The target is an SMI1/KNR4 family protein from Cystobacterineae.

Target sequence: MSMSPLLQEVTRLHFPRPPATSEQIEAFEQRVGWRLDPDLRAFYLHCDGADLFDRIDPPFRFHPLAQIVRARVALRGRDTDDRGPANWWSICAVKDGNCIILEVGAQQDDHYPLRDGYREMFPDPAYCPQISSRFALFFNSALQSNGEWFWLSESET

Starting minibinder sequence: MTIEEILEEYYDELSKQFDKYGVDMEEFLDEVIDEYYDYLNSSGDYSDDDKAIEFAKIISRRWLEKTGKKFSFNKRIREAIKLLRDALNNQ

In silico complex, binder last:
Amino acid sequence: MSMSPLLQEVTRLHFPRPPATSEQIEAFEQRVGWRLDPDLRAFYLHCDGADLFDRIDPPFRFHPLAQIVRARVALRGRDTDDRGPANWWSICAVKDGNCIILEVGAQQDDHYPLRDGYREMFPDPAYCPQISSRFALFFNSALQSNGEWFWLSESET
Amino acid sequence: MTIEEILEEYYDELSKQFDKYGVDMEEFLDEVIDEYYDYLNSSGDYSDDDKAIEFAKIISRRWLEKTGKKFSFNKRIREAIKLLRDALNNQ
């Protein structure tokens, strides 16, 4: 999936921040100890984060690089192994204090998969399942979602 | 919203899982609420963050013990659980 049409859509319809520079990306990568995958790199070179659908209370807030922290920090307030996996990173804030987790080190075809960062059950992996194989697919679904949590069923089937 | 109002508003969705596995919803939730109050009333050597989210963890654990199955936290259930927890925290 190409990022280019998605990045054009975020500029046209949503609230992207100014692009990150290559220097800012390098500083981020030195800080966190992992590299942006190709989807993320294309995203951050286009915008250093974005708020989708609303400026004040966005249903999706893709973080600027400076605000990317481990999911255990975002959801439990401490950067310790008893609070969650060290390789789980919060890349997007969603409603009610939940987040979207980027799983570093689990790359498939050079892309990090994403997980549901369900605050109430974090860090139980049974309740934080993989919801996308790569950022571009998640980002496309988010753009089509009208702000809804497209990875969850509405009710019990 | 009161606990009774929340349970009435979300009854149709909540009852689906309970009925599916033959679990008495009122009895189950009473036990969950009792354990949650015991947790809240134990004096604090746990963080405010851990305290605020314990309700869903108690549900998940008791459900697994009673049914052997994972409790489904679908969208409407997450809404109900958040409201119930907030109501219990404000009593």
């Amino acid at each position: 999936m190409s990022m280019s049409p998605l990045l054009q859509e975020v500029t046209r319809l949503h609230f992207p921040r100014p692009p990150a520079t290559s220097e800012q990306i390098e500083a981020f990568e030195q800080r966190v100890g992992w590299r942006l995958d190709p989807d993320l790199r294309a995203f951050y070179l286009h915008c250093d984060g974005a708020d989708l659908f609303d400026r004040i209370d966005p249903p999706f807030r893709f973080h600027p690089l400076a605000q990317i922290v481990r999911a255990r920090v975002a959801l439990r307030g401490r950067d310790t192994d008893d609070r969650g996996p060290a390789n789980w990173w919060s890349i997007c804030a969603v409603k009610d204090g939940n987040c979207i987790i980027l799983e570093v080190g689990a790359q498939q075809d050079d892309h990090y998969p994403l997980r549901d960062g369900y605050r109430e059950m974090f860090p139980d992996p049974a309740y934080c399942p993989q919801i996308s194989s790569r950022f571009a697919l998640f980002f496309n679904s988010a753009l089509q979602s009208n702000g809804e949590w497209f990875w969850l069923s509405e009710s019990e089937t | 919203m009161t606990i009774e109002e929340i349970l009435e508003e979300y009854y149709d969705e909540l009852s689906k899982q309970f009925d599916k596995y033959g679990v008495d919803m009122e009895e189950f939730l009473d036990e969950v609420i009792d354990e949650y109050y015991d947790y809240l009333n134990s004096s604090g050597d746990y963080s405010d963050d851990d305290k605020a989210i314990e309700f869903a963890k108690i549900i998940s654990r008791r459900w697994l013990e009673k049914t052997g199955k994972k409790f489904s936290f679908n969208k409407r259930i997450r809404e109900a659980i958040k409201l119930l927890r907030d109501a219990l925290n404000n009593q």

Nothing here was measured in a lab: every structure and every outcome is a computer prediction.

Round 1: what happens when the binder's lysine 16 goes to tyrosine and lysine 75 to tryptophan? Lys16 rests against target Glu156. Lys75 forms salt bridges with target Glu148 and Glu154, touches Leu152 and shares a backbone hydrogen bond with Ser153.

Result: Predicted affinity falls sharply, and the starting design stays. Tyr16 finds no lasting partner, while Trp75 lies against target Trp149 and Leu152 without the salt bridges or backbone bond. Binder Glu13 and Ser72 also let go of the target's tail. Removing positive charge beside this acidic stretch is a likely cause, though the mutations cannot be separated.

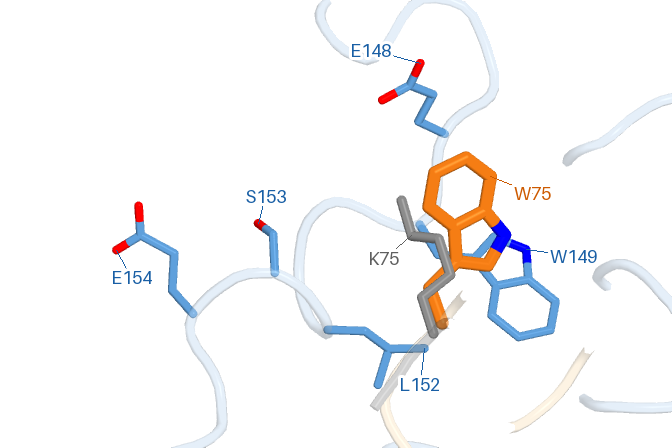
Lysine 75 to tryptophan near target Glu148, Trp149 and Glu154, with the old side chain gray, the new one orange and target residues blue. Only one of the repeated predictions is pictured each time, with dashes for its possible hydrogen bonds; only those that persist from model to model count as bonds in the text.

Round 2: how about aspartate 19 to asparagine with glutamate 26 to aspartate? Neither binder residue has a steady contact with the target.

Result: The pair is computed to be favorable, and becomes the best design so far. The new residues do not touch the target either. Elsewhere, binder Asp50 gains a salt bridge to target Arg76, Glu13 a hydrogen bond to target Ser155, and Ala56 a contact with target Met121, while Lys70 leaves target Ala126. Any effect seems to be indirect.

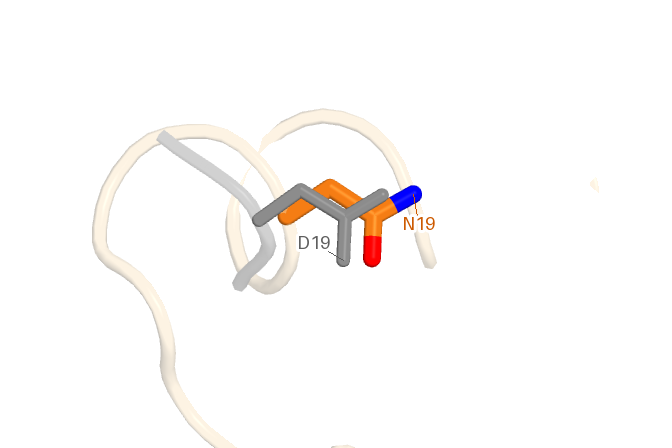
Aspartate 19 to asparagine, with no target residue near enough to draw.

Round 3: what does arginine 85 to threonine do? In the binder's fourth helix, Arg85 forms a salt bridge with target Glu120 but also sits near the like-charged Arg119.

Result: The variant scores far below the best design so far. Thr85 makes no steady contact, and the binder settles in a different position. The bridge to Glu120 probably helps orient it and outweighs any repulsion from Arg119.

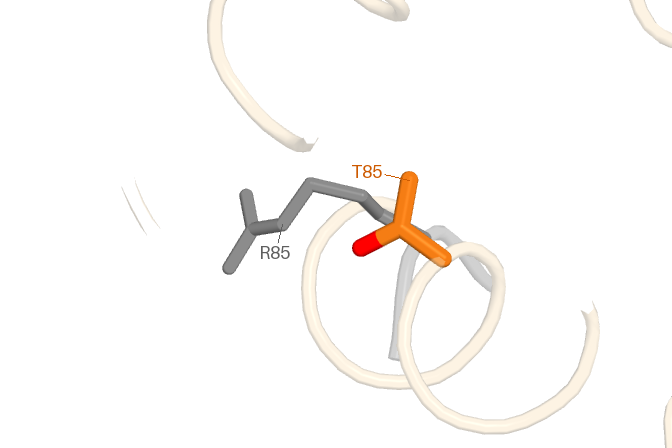
Arginine 85 to threonine in overlaid binders, with no target residue within drawing range.

Round 4: what about aspartate 49 to asparagine and arginine 78 to lysine? Binder Asp49 touches target Leu75 and Arg76 and pairs with Arg119. Binder Arg78 forms a salt bridge with target Asp116 and lies along Tyr118 and Leu152.

Result: This is a large predicted loss. The binder docks differently, and neither new residue holds a contact. Asparagine gives up a negative charge, and lysine lacks arginine's flat, hydrogen-bonding head. Either change could be responsible.

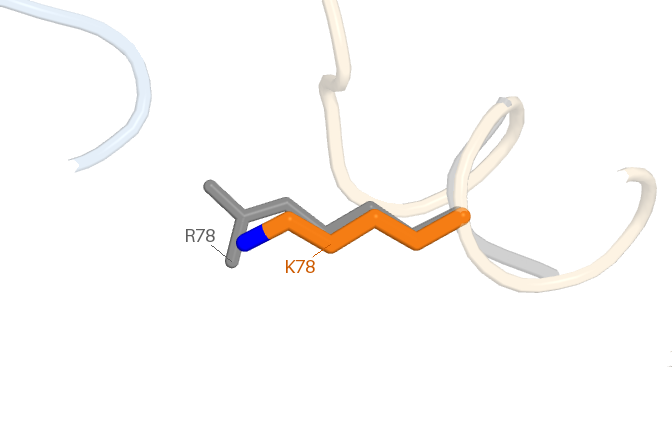
Arginine 78 to lysine in overlaid binders, with no target residue close enough to show.

Round 5: and arginine 78 to lysine alongside lysine 82 to leucine? Both sit in the binder's fourth helix, Arg78 against target Asp116, Tyr118 and Leu152, and Lys82 against target Asp96.

Result: The variant is a much poorer predicted binder, with no reliable placement on the target. Lys78 is common to this loss and the previous one, which suggests that positive charge alone is insufficient there, although both rounds include another mutation.

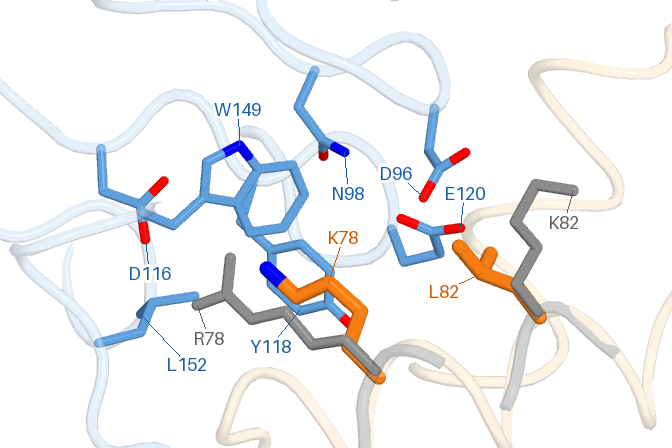
Arginine 78 to lysine and lysine 82 to leucine, laid over the earlier design near target Asp96, Asp116 and Tyr118.

Round 6: what comes of alanine 56 to isoleucine with arginine 78 to phenylalanine? Ala56, in the binder's third helix, nestles against target Glu120 and Met121. Arg78 pairs with target Asp116 beside Tyr118 and Leu152.

Result: The combination is computed to be strongly unfavorable, and no trustworthy complex emerges. Phenylalanine cannot form the salt bridge, and isoleucine may crowd a space that suits alanine.

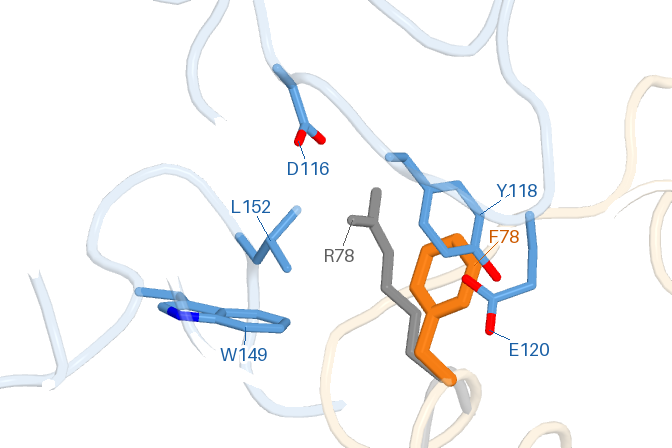
Arginine 78 to phenylalanine, laid over the earlier design near target Asp116, Tyr118 and Leu152.

Round 7: how does lysine 75 to leucine fare by itself? This binder lysine reaches target Glu148 and Glu154, touches Leu152 and bonds to the backbone of Ser153.

Result: Predicted affinity falls steeply. Like the earlier tryptophan, Leu75 settles against target Trp149 and Leu152 and gives up the polar interactions. Binder Glu13 and Lys16 also lose contacts with the target's tail. Hydrophobic packing appears to be a poor substitute for the lysine's charge.

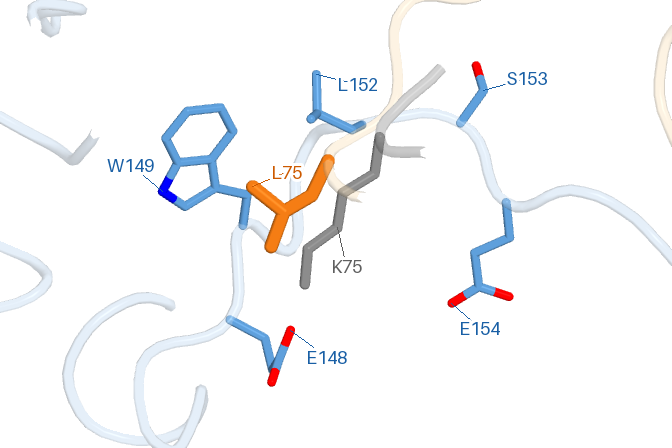
Lysine 75 to leucine among target Glu148, Trp149, Leu152 and Glu154.

Round 8: what if serine 60 goes to tyrosine and lysine 82 to leucine? Binder Ser60 touches target Met121 and hydrogen-bonds to Tyr127, while binder Lys82 leans on target Asp96.

Result: The design scores well below the best so far, a large drop. Tyr60 contacts target Met121 and Tyr127 without the hydrogen bond, and Leu82 still meets Asp96. Binder Glu13 and Lys16 lose their bonds to target Ser155. The bulky ring may nudge the binder out of place, or the lost charge near Asp96 may matter.

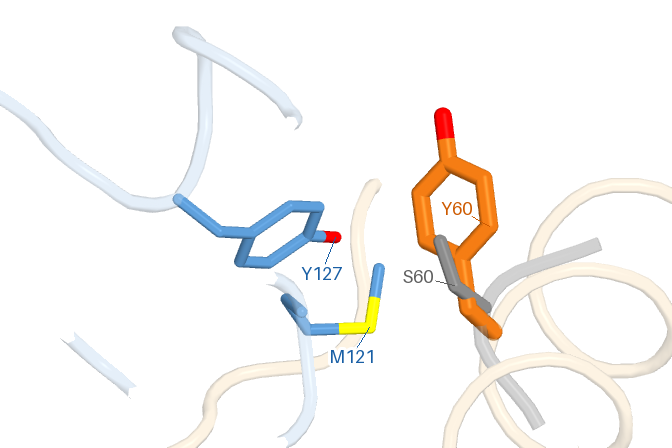
Serine 60 to tyrosine beside target Met121 and Tyr127.

Round 9: what is the effect of isoleucine 53 to threonine? Ile53, in the binder's third helix, lies against target Arg76.

Result: It is a predicted gain, and Thr53 is carried forward. The threonine touches target Glu120 instead of Arg76. A smaller, polar side chain plausibly suits these charged surroundings better, though no new hydrogen bond appears.

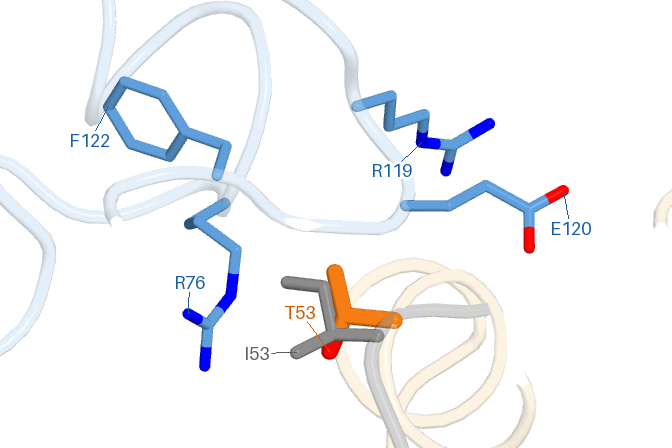
Isoleucine 53 to threonine near target Arg76, Arg119 and Glu120.

Round 10: how do serine 60 to alanine and lysine 70 to leucine work together? Binder Ser60 touches target Met121 and hydrogen-bonds to Tyr127. Lys70, in a binder loop, also rests on that tyrosine.

Result: The variant is a better predicted binder, and both mutations join the best design so far. Ala60 sits against target Met121 and Tyr127, and Leu70 covers Ala126 and Tyr127. This largely nonpolar patch seems to welcome nonpolar partners, and the serine's hydrogen bond is dispensable here. Neither mutation can be credited alone.

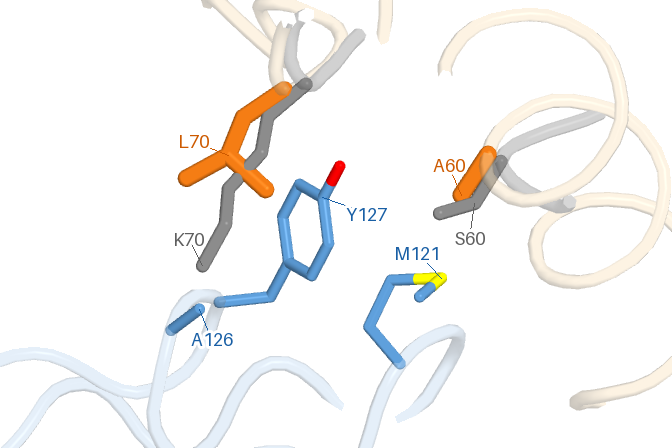
Serine 60 to alanine and lysine 70 to leucine beside target Met121, Ala126 and Tyr127.

Round 11: what follows from alanine 60 to valine? The binder's Ala60 lies against target Met121 and Tyr127.

Result: Predicted affinity falls heavily, and the binder can no longer be placed with confidence. Valine branches close to the backbone and may simply not fit. With serine and alanine accepted and the tyrosine variant also losing, position 60 appears to need a small residue.

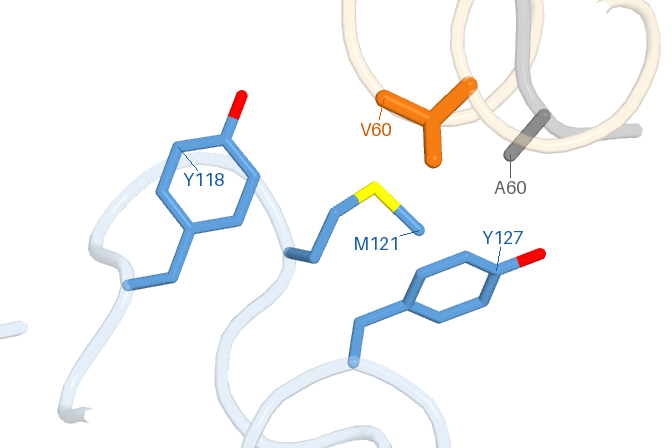
Alanine 60 to valine near target Tyr118, Met121 and Tyr127.

Round 12: what about alanine 52 to glutamate with serine 72 to lysine? Binder Ala52 touches target Arg119, and Ser72, in the binder's loop, hydrogen-bonds to target Glu156.

Result: The pair is computed to be unfavorable. Glu52 does form a salt bridge with target Arg119, Lys72 bonds to the backbone of target Ser155, and binder Lys75 picks up target Trp149. However, the bond from position 72 to Glu156 goes, and binder Glu13 loses hold of Ser155 and Glu156. Disturbing the target's tail may cost more than the new bridge provides.

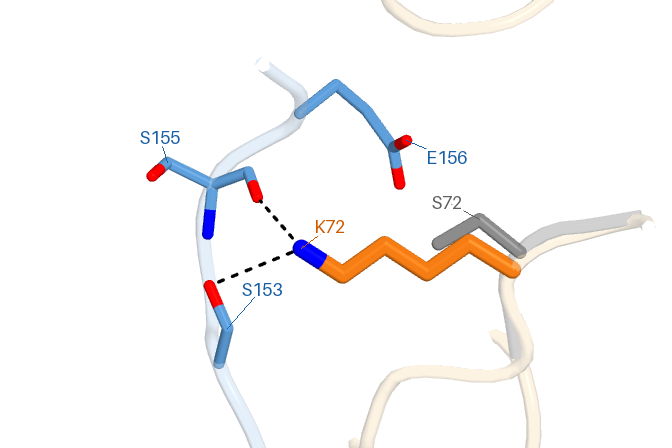
Serine 72 to lysine near target Ser153, Ser155 and Glu156.

Round 13: what does arginine 78 to tryptophan bring? The binder's arginine forms a salt bridge with target Asp116 while lying on Tyr118 and Leu152.

Result: A large predicted loss follows, with no dependable binding arrangement. Tryptophan offers a flat surface but no charge, and it is wider. Together with the lysine variants, this suggests that the site needs both arginine's charge and its shape.

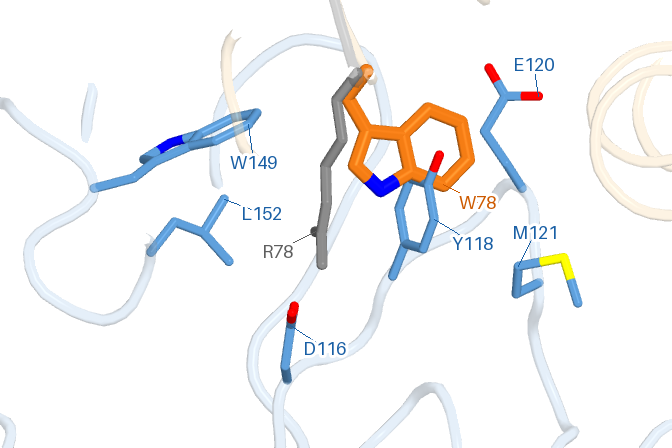
Arginine 78 to tryptophan, laid over the earlier design near target Asp116, Tyr118 and Leu152.

Round 14: what happens with alanine 56 to aspartate and serine 72 to arginine? Binder Ala56 contacts target Glu120 and Met121, and binder Ser72 bonds to target Glu156.

Result: The variant scores far below the best design so far, and binds in an altered position in the prediction. Asp56 ends up against the like-charged target Glu120, while Arg72 lies on target Trp149. Repulsion is a plausible cause, but the lost serine bond may contribute too.

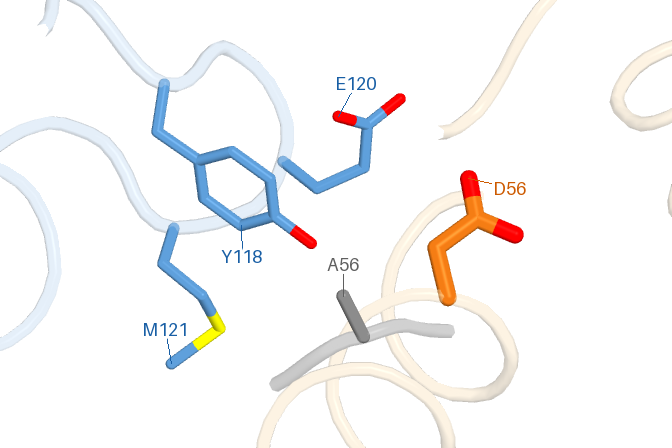
Alanine 56 to aspartate near target Tyr118, Glu120 and Met121.

Round 15: how about asparagine 74 to phenylalanine with lysine 75 to valine? Binder Asn74 touches target Ser155. Its neighbor Lys75 pairs with target Glu148 and Glu154, and contacts Leu152 and the Ser153 backbone.

Result: This is a poorer predicted binder. Phe74 spreads over target Ser153, Ser155 and Glu156. Val75 touches target Trp149, Leu152 and Glu154 and keeps the backbone bond, but the salt bridges vanish, as do hydrogen bonds from binder Glu13 and Lys16. The retained backbone bond or the added ring may explain why the loss is milder than with leucine or tryptophan at 75.

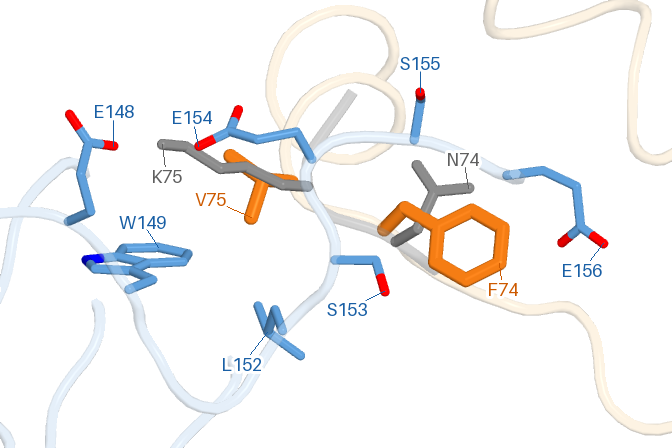
Asparagine 74 to phenylalanine and lysine 75 to valine beside target Glu148, Trp149 and Leu152 through Glu156.

Round 16: what does arginine 78 to phenylalanine do alone? Binder Arg78 still meets target Asp116, Tyr118 and Leu152.

Result: It is computed to be highly unfavorable, leaving the binder's position uncertain. This mutation is therefore enough for a large loss without the isoleucine of round 6. A ring presumably leaves target Asp116 without a suitable partner.

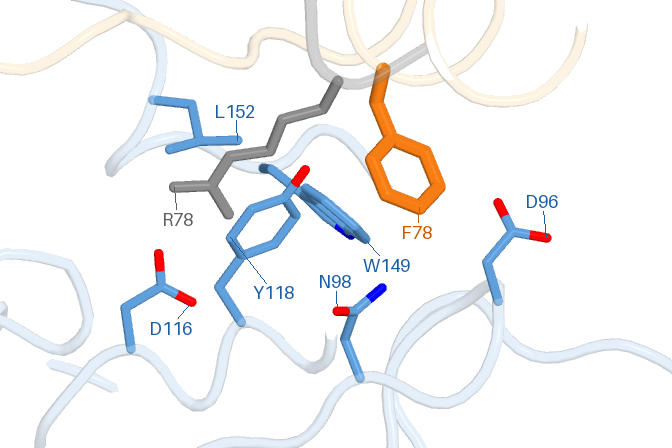
Arginine 78 to phenylalanine near target Asp116, Tyr118, Trp149 and Leu152.

Round 17: what if phenylalanine 71 goes to glycine? This binder loop residue hydrogen-bonds to target Tyr127 through its backbone.

Result: Predicted affinity falls a long way, and no convincing complex forms. Glycine could make the same backbone bond, so the contact alone does not explain the loss. The ring may brace the loop, which glycine would leave too flexible.

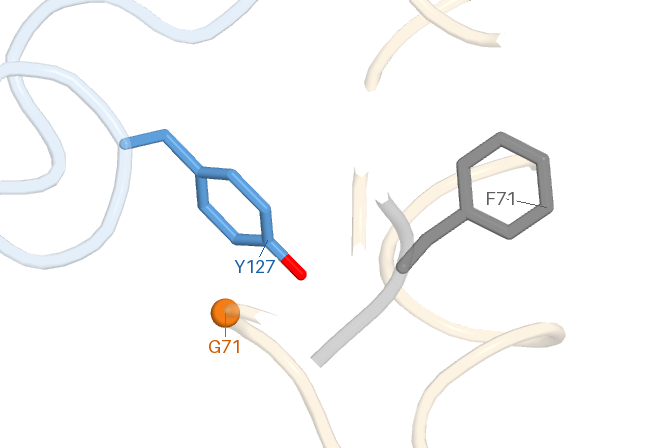
Phenylalanine 71 to glycine, laid over the earlier design beside target Tyr127.

Round 18: how does phenylalanine 73 to tryptophan fare? Phe73, in the same binder loop, sits against target Tyr118, Met121 and Tyr127.

Result: The swap is a large predicted loss. Trp73 touches the same residues, but binder Thr53 leaves target Glu120, Lys57 loses its bond to the backbone of target Phe122, and Lys75 shifts from target Leu152 to Trp149. The bigger ring probably pushes the neighboring surfaces out of register.

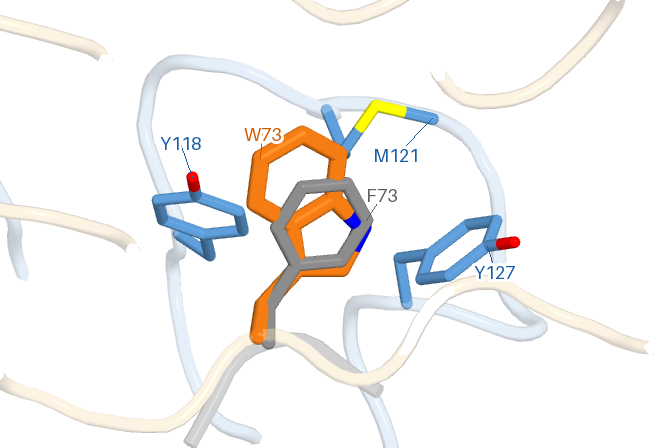
Phenylalanine 73 to tryptophan against target Tyr118, Met121 and Tyr127.

The best design overall is the one from round 10, carrying Asn19, Asp26, Thr53, Ala60 and Leu70. It is a far better predicted binder than the start, and its interface is modelled with confidence.

Final sequence: MTIEEILEEYYDELSKQFNKYGVDMDEFLDEVIDEYYDYLNSSGDYSDDDKATEFAKIIARRWLEKTGKLFSFNKRIREAIKLLRDALNNQ

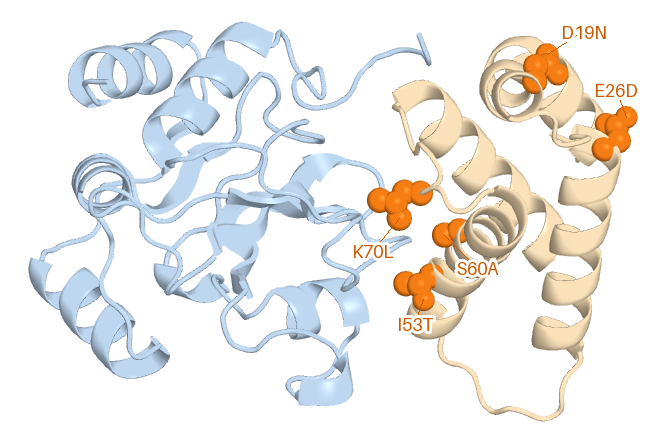
The final complex, with the target pale blue, the binder pale orange and side chains that differ from the start as orange spheres.

So what does this target want? The predictions favor a closely fitted nonpolar center. Around target Tyr118, Met121, Ala126 and Tyr127, that means phenylalanine at binder position 73, small residues at 56 and 60, and leucine at 70, which arrived together with Ala60. Phe71 appears to support the loop, and extra bulk at 60 or 73 is disfavored.

Around that center, the predictions favor specific charged partners from the binder: Arg78 for target Asp116, Arg85 for target Glu120, and Lys75 for target Glu148 and Glu154. Threonine is preferred to isoleucine at 53, and binder Asp50 pairs with target Arg76 and Arg83. Binder Glu13, Lys16 and Ser72 hold the target's tail at Ser155 and Glu156 through hydrogen bonds, which several losing variants disrupt. The predictions argue against trading the binder's key positive charges for hydrophobic contact, treating lysine as equivalent to arginine at 78, or placing an acid at 56 beside target Glu120.